# Substitutions in a minibinder directed at a GIY-YIG domain protein

The target was a GIY-YIG domain-containing protein from Cytophagales, possibly a single domain of the full protein. Its site combined a largely hydrophobic patch, formed by strand and helix residues, with polar loop residues and several basic side chains. The starting design was an 81-residue helical minibinder. Every structure and binding effect described here was predicted by computation, not measured.

Target sequence: MHFHVYILTNTARTVLYIGVTNNLERRLNEHSQGLGEAGKFTGRYQCNLLVYFESSPDALQAITREKQLKKWGRAKKASLINEFNPAWEPIDLHTWQG

Starting binder sequence: QLTKRERALRRGLEEEERLRERGESSLFPRAFASHLLSLLSRAAPIIESIEDDEDVDSFIDSIIPIAVDGAQDAVEAAAAQ

In the starting model, binder helix 2 met target Asp58 and Leu60. Helix 3 supplied the rest of the interface, running from target Lys71 and Lys67, across Ile63, Phe3, Val20 and Thr21, to Asn22, Arg26 and Arg27. Each candidate was built from and compared with the parent sequence, meaning the best design at that point.

(1) The p.Ile63Val and p.Ile66Leu candidate was predicted to bind neither more strongly nor more weakly than the parent sequence. In helix 3, binder residue 63 only grazed the target's own Ile63, as either isoleucine or valine. Binder Leu66 retained the packing against target Phe3, Val20 and Thr21 and also reached Ile63. Both positions appeared to tolerate a similar aliphatic side chain, and the parent sequence was retained.

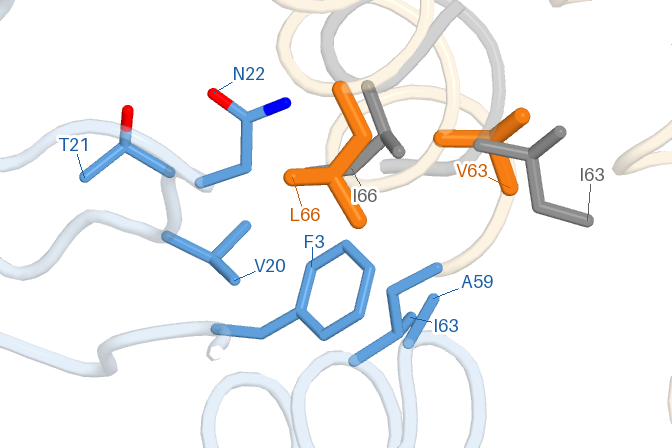
Binder p.Ile63Val and p.Ile66Leu near target Phe3, Val20, Thr21 and Ile63, with old side chains in gray, new ones in orange and target residues in blue. These views use one predicted model apiece and draw its polar contacts as dashes; the discussion ignores those that don't recur across predictions.

(2) For p.Ala43Ile with p.Ser58Glu, predicted affinity declined steeply. Binder Ala43, in helix 2, had rested against target Leu60, while Ser58, in helix 3, had hydrogen-bonded to target Lys67 through both backbone and side chain. The candidate could not be placed reliably on the target and was discarded. Crowding at Leu60 or loss of the serine hydroxyl could have been responsible, but the two were not separated.

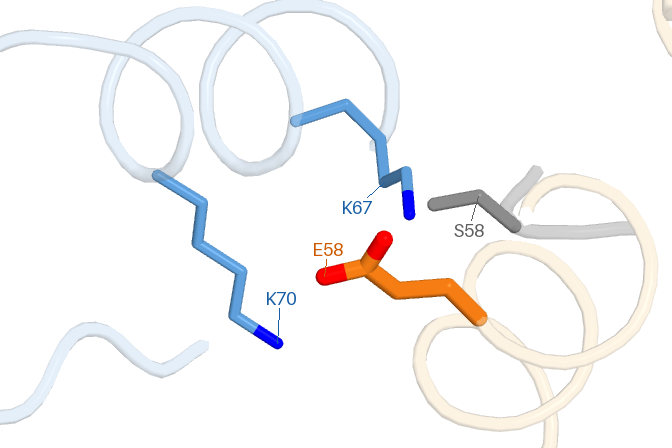
Binder p.Ser58Glu with target Lys67 and Lys70.

(3) With p.Leu39Val, the binder was expected to bind far worse. Its Leu39, in helix 2, had made only marginal contact with target Ala59 and Leu60, and the candidate had no dependable binding geometry. Such light contacts did not explain so large a loss. Valine, shorter and less suited to helices, may have disturbed the binder's own packing. Leucine was kept.

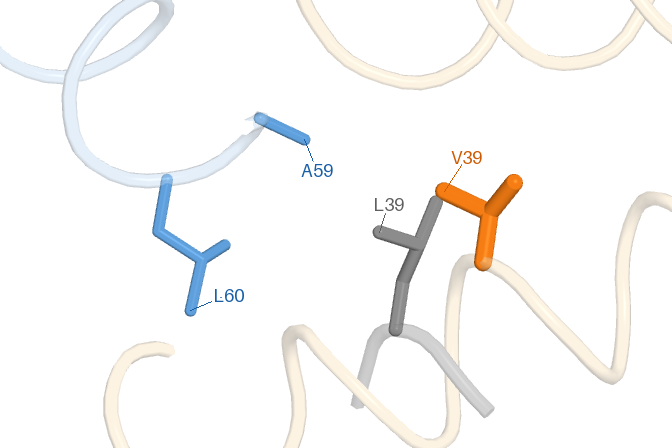
Binder p.Leu39Val beside target Ala59 and Leu60.

(4) The p.Ile66Tyr and p.Gly70Tyr candidate showed greatly reduced predicted binding. Binder Ile66 had sat against target Phe3, Val20 and Thr21, and Gly70, one helical turn along, had brushed target Asn22. No reliable complex emerged, and the pair was rejected. One or both aromatic rings were plausibly too large for this closely approaching face of helix 3.

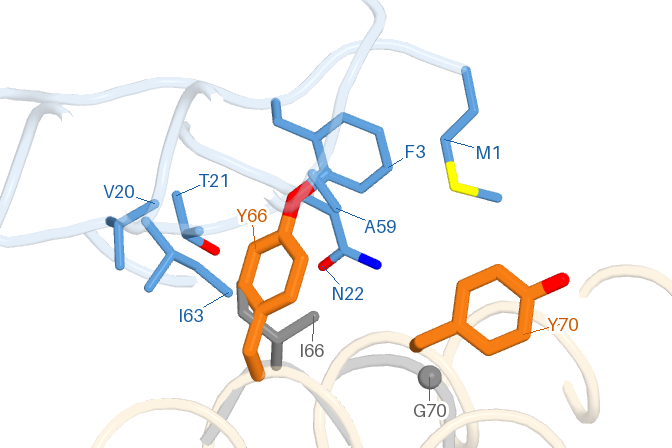
Binder p.Ile66Tyr and p.Gly70Tyr with target Phe3, Val20, Thr21 and Asn22.

(5) Introducing p.Asp69His and p.Asp73Trp gave a much weaker predicted binder. In helix 3, Asp69 had formed a salt bridge with target Arg27 and hydrogen bonds with Thr21, Asn22 and Arg26. Binder Asp73 had paired with target Arg26 and hydrogen-bonded to Asn22. The candidate's placement was too uncertain to assign new contacts, and it was dropped. Replacing carboxylates with bulky rings probably removed the charge complementarity to these arginines, although neither substitution was tested alone.

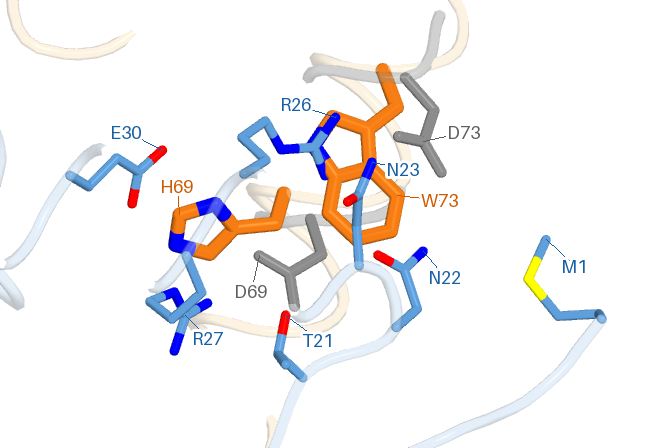
Binder p.Asp69His and p.Asp73Trp, laid onto the earlier design's pose, with target Thr21, Asn22, Arg26 and Arg27.

(6) For p.Ile63Val alone, computed affinity did not depart appreciably from that of the parent sequence. Valine, one carbon smaller, made the same glancing contact with target Ile63, and binder Ile66 now also leaned on that target residue. The added packing brought no evident benefit, and the parent sequence stood.

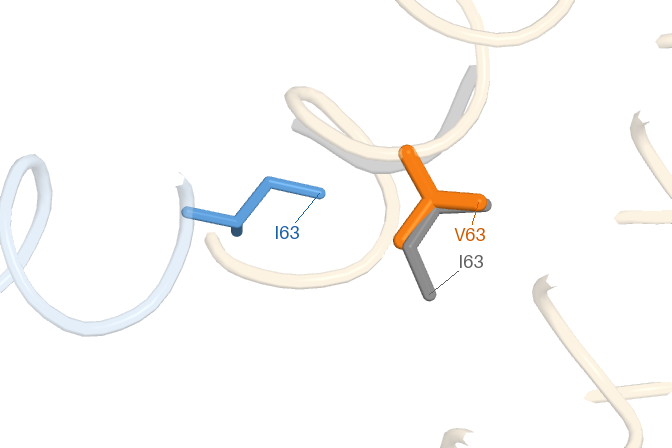
Binder p.Ile63Val opposite target Ile63.

(7) With p.Ser62Arg, the binder was predicted to bind far worse. Its Ser62, in helix 3, had fitted against target Ile63 while hydrogen-bonding to Glu66 and Lys67. The arginine candidate yielded no trustworthy arrangement and was set aside. A long cationic side chain probably fitted poorly where a small hydroxyl had served, particularly near target lysines.

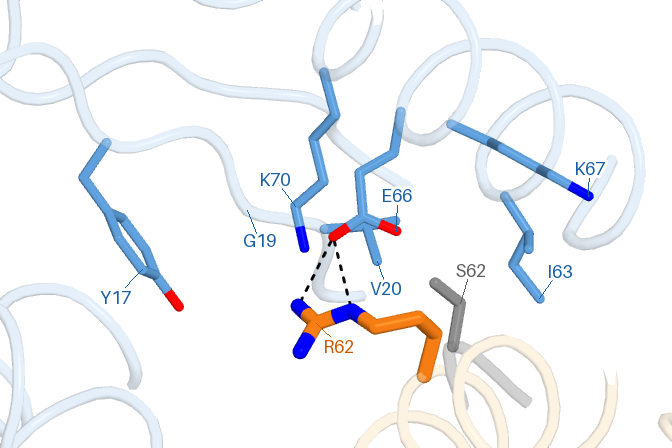
Binder p.Ser62Arg among target Ile63, Glu66, Lys67 and Lys70.

(8) The p.Asp69Glu and p.Ala74Val candidate showed improved predicted binding. Binder Glu69 preserved the salt bridge with target Arg27 and the hydrogen bonds to Thr21 and the Asn22 backbone. It stayed against Asn22 and added packing against Thr21, though its backbone hydrogen bond to Arg26 was lost. Binder residue 74, also in helix 3, had no persistent target contact in either form. The longer acid may have fitted better, but a contribution from valine could not be excluded. Both substitutions entered the parent sequence.

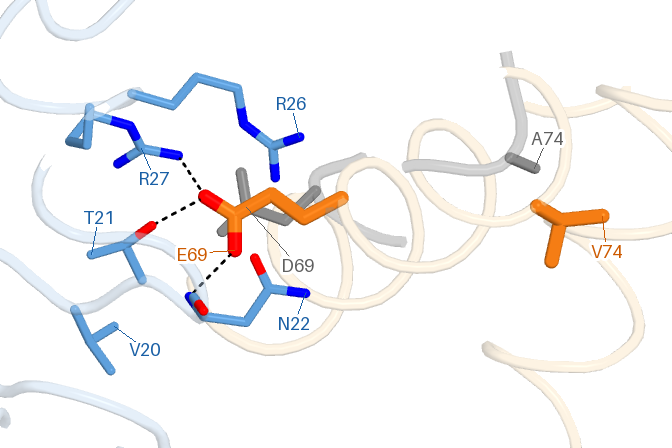
Binder p.Asp69Glu and p.Ala74Val with target Thr21, Asn22, Arg26 and Arg27.

(9) Built from this new parent sequence, the p.Pro65Leu candidate was the stronger predicted binder. Binder Pro65 had made no lasting target contact, whereas Leu65 lay against target Arg27, and neighboring Ile66 gained contact with target Ile63. Leucine can cover the aliphatic part of an arginine, and it restores the backbone amide hydrogen that proline lacks, so better packing or a more regular helix 3 could have accounted for the gain. The substitution was carried forward.

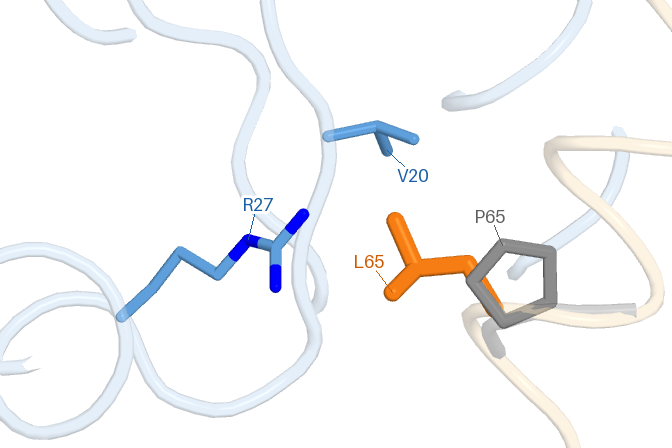
Binder p.Pro65Leu near target Val20 and Arg27.

(10) For p.Ala33Pro, modelled affinity declined from that of the parent sequence. Neither residue at this helix 2 position engaged the target consistently, so contacts offered no explanation. Proline may have distorted the helix and affected the interface indirectly. Alanine was retained.

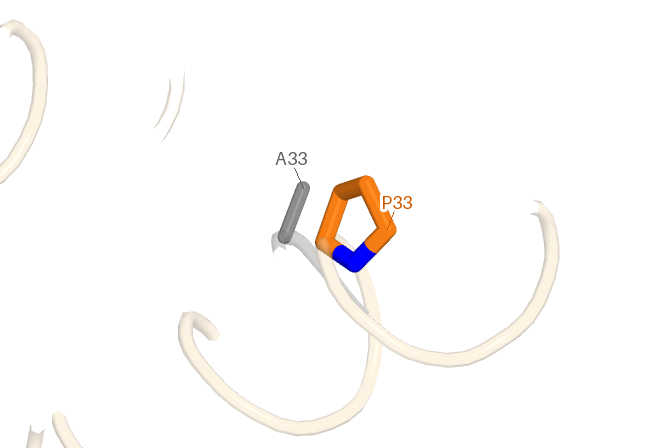
Binder p.Ala33Pro, with no target residue close enough to be drawn.

(11) With p.Gln72Asp, the binder was expected to bind about as well as before. Its Gln72, in helix 3, had lain along target Arg26, which the shorter aspartate scarcely reached. The new negative charge formed no salt bridge, and the lost packing seemed to cost little. The parent sequence was unchanged.

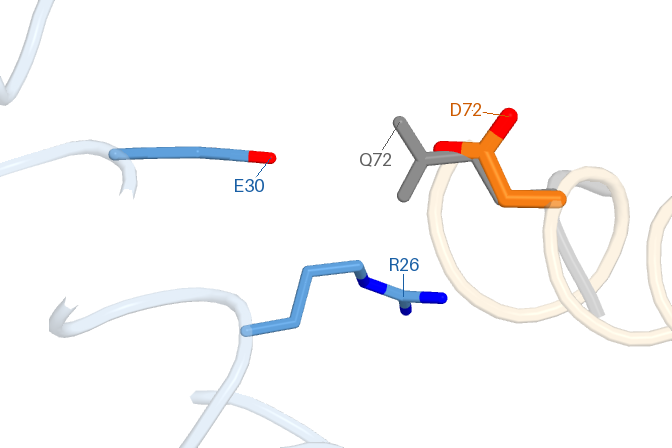
Binder p.Gln72Asp with target Arg26 and Glu30.

(12) The p.Ser62Lys and p.Asp73Pro candidate showed sharply reduced predicted binding. Binder Lys62 pressed against target Ile63, Glu66 and Lys67 and formed a salt bridge with Glu66, but it lacked the serine's hydrogen bonds and brought positive charge close to target Lys70. Binder Pro73 gave up the aspartate's bonds to target Asn22 and Arg26, merely skimming the latter. Elsewhere, binder Ile63 gained contact with target Leu60, while binder Leu65 lost its contact with Arg27 and Glu76 its salt bridge with Arg26. Charge repulsion and a proline-distorted helix 3 were both plausible causes. Neither substitution was kept.

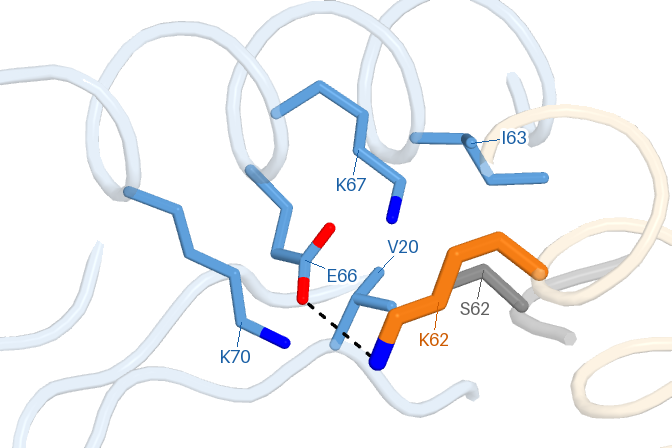
Binder p.Ser62Lys among target Ile63, Glu66, Lys67 and Lys70.

(13) Made alone, p.Ile66Leu gave a binder predicted to be neither stronger nor weaker than the parent sequence. Leucine covered target Phe3, Val20, Thr21 and Ile63, as isoleucine had, and extended to Ala59. The patch appeared to accept either isomer without rewarding the wider contact, and isoleucine remained.

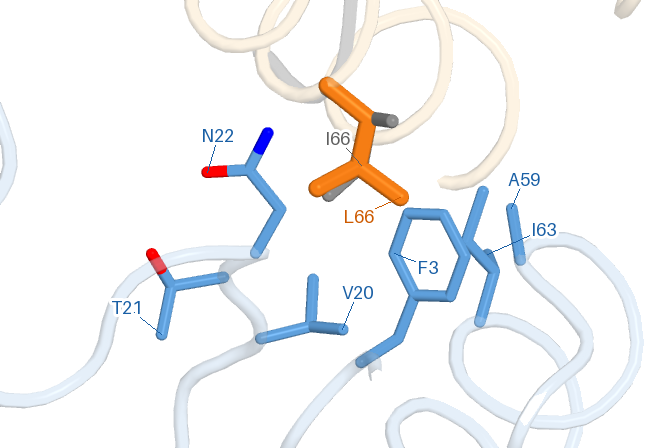
Binder p.Ile66Leu with target Phe3, Val20, Thr21, Ala59 and Ile63.

(14) For p.Ile63Val with p.Ile66Leu, retested in the current parent sequence, predicted affinity was essentially unchanged. Binder Val63 stayed at the fringe of target Ile63, and Leu66 again added target Ala59 to the existing hydrophobic contacts. The result agreed with candidate 1, and the pair was not adopted.

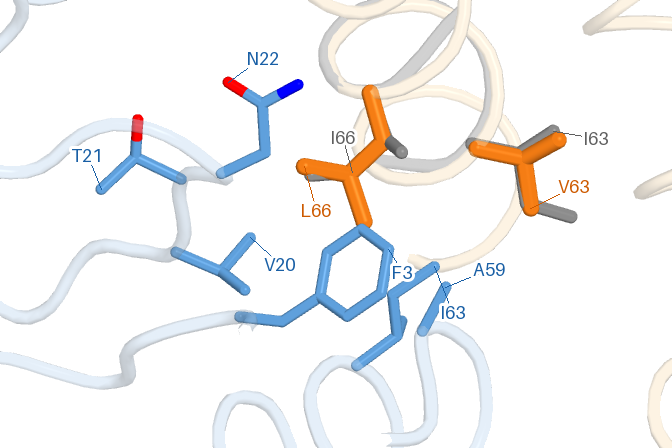
Binder p.Ile63Val and p.Ile66Leu with target Phe3, Val20, Ala59 and Ile63.

(15) With p.Arg5Ile and p.Ile63Val, the binder was predicted to bind better. Its residue 5, in helix 1, had no stable target contact before or after, and residue 63 still only grazed target Ile63, so the contacts did not explain the gain. The earlier neutrality of p.Ile63Val suggested an indirect effect of p.Arg5Ile or of the combination, but p.Arg5Ile was never examined alone. Both were carried forward.

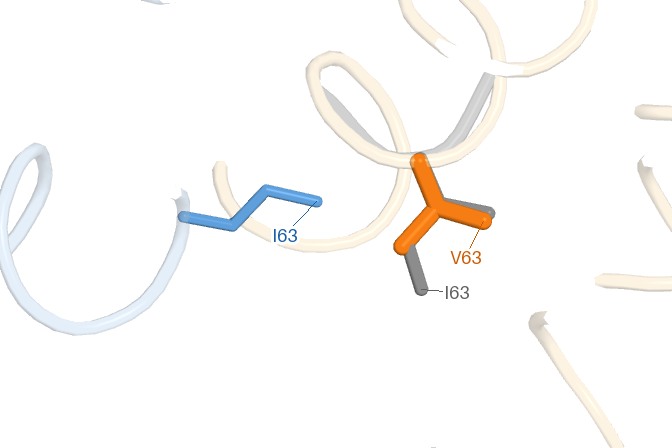
Binder p.Ile63Val beside target Ile63.

(16) The p.Asp55Tyr candidate showed reduced predicted binding. Binder Asp55, early in helix 3, had formed a salt bridge with target Lys71, whereas tyrosine rested against target Lys67. The neutral ring apparently did not compensate for the lost charge pair, and aspartate was kept.

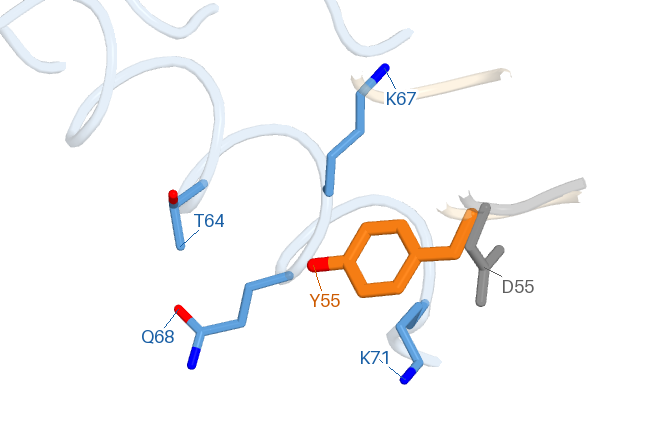
Binder p.Asp55Tyr with target Thr64, Lys67, Gln68 and Lys71.

The best design overall was candidate 15, which carried p.Arg5Ile, p.Ile63Val, p.Pro65Leu, p.Asp69Glu and p.Ala74Val. It was predicted to bind far better than the starting design, and its interface was modelled with confidence.

Final binder sequence: QLTKIERALRRGLEEEERLRERGESSLFPRAFASHLLSLLSRAAPIIESIEDDEDVDSFIDSVILIAVEGAQDVVEAAAAQ

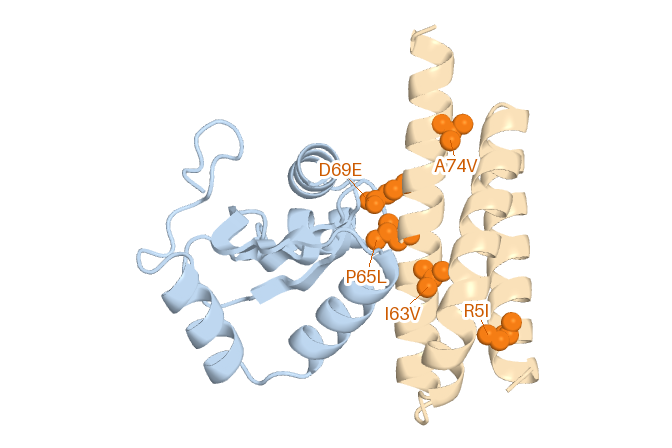
The whole final complex, with the target in pale blue, the binder in pale orange and side chains that differ from the start as orange spheres.

Taken together, the predictions favored a binder helix with an aliphatic center and acidic residues on either side. Binder position 66 took isoleucine or leucine against target Phe3, Val20, Thr21 and Ile63, with binder Phe59 also covering Ile63. Small hydroxyl-bearing Ser62 and Ser58 met target Lys67, the former also bonding to Glu66. Among the binder's acids, Asp55 paired with target Lys71, Glu69 with Arg27, and Asp73 and Glu76 with Arg26. In helix 2, Arg42 paired with target Asp58 and joined Ala43 and Ile46 around Leu60, and leucine was preferred to valine at 39. Leucine was also favored over proline at 65, although its Arg27 contact was not a steady feature of the final model.

The predictions disfavored tyrosine at binder position 55, proline within these helices and a long basic side chain at 62. Larger residues at 43 and 58, and aromatic rings at 66, 69, 70 and 73, fared badly as well, but only paired substitutions supported those cautions. Additional contacts did not by themselves ensure stronger predicted binding, and positions without steady target contact could still influence it.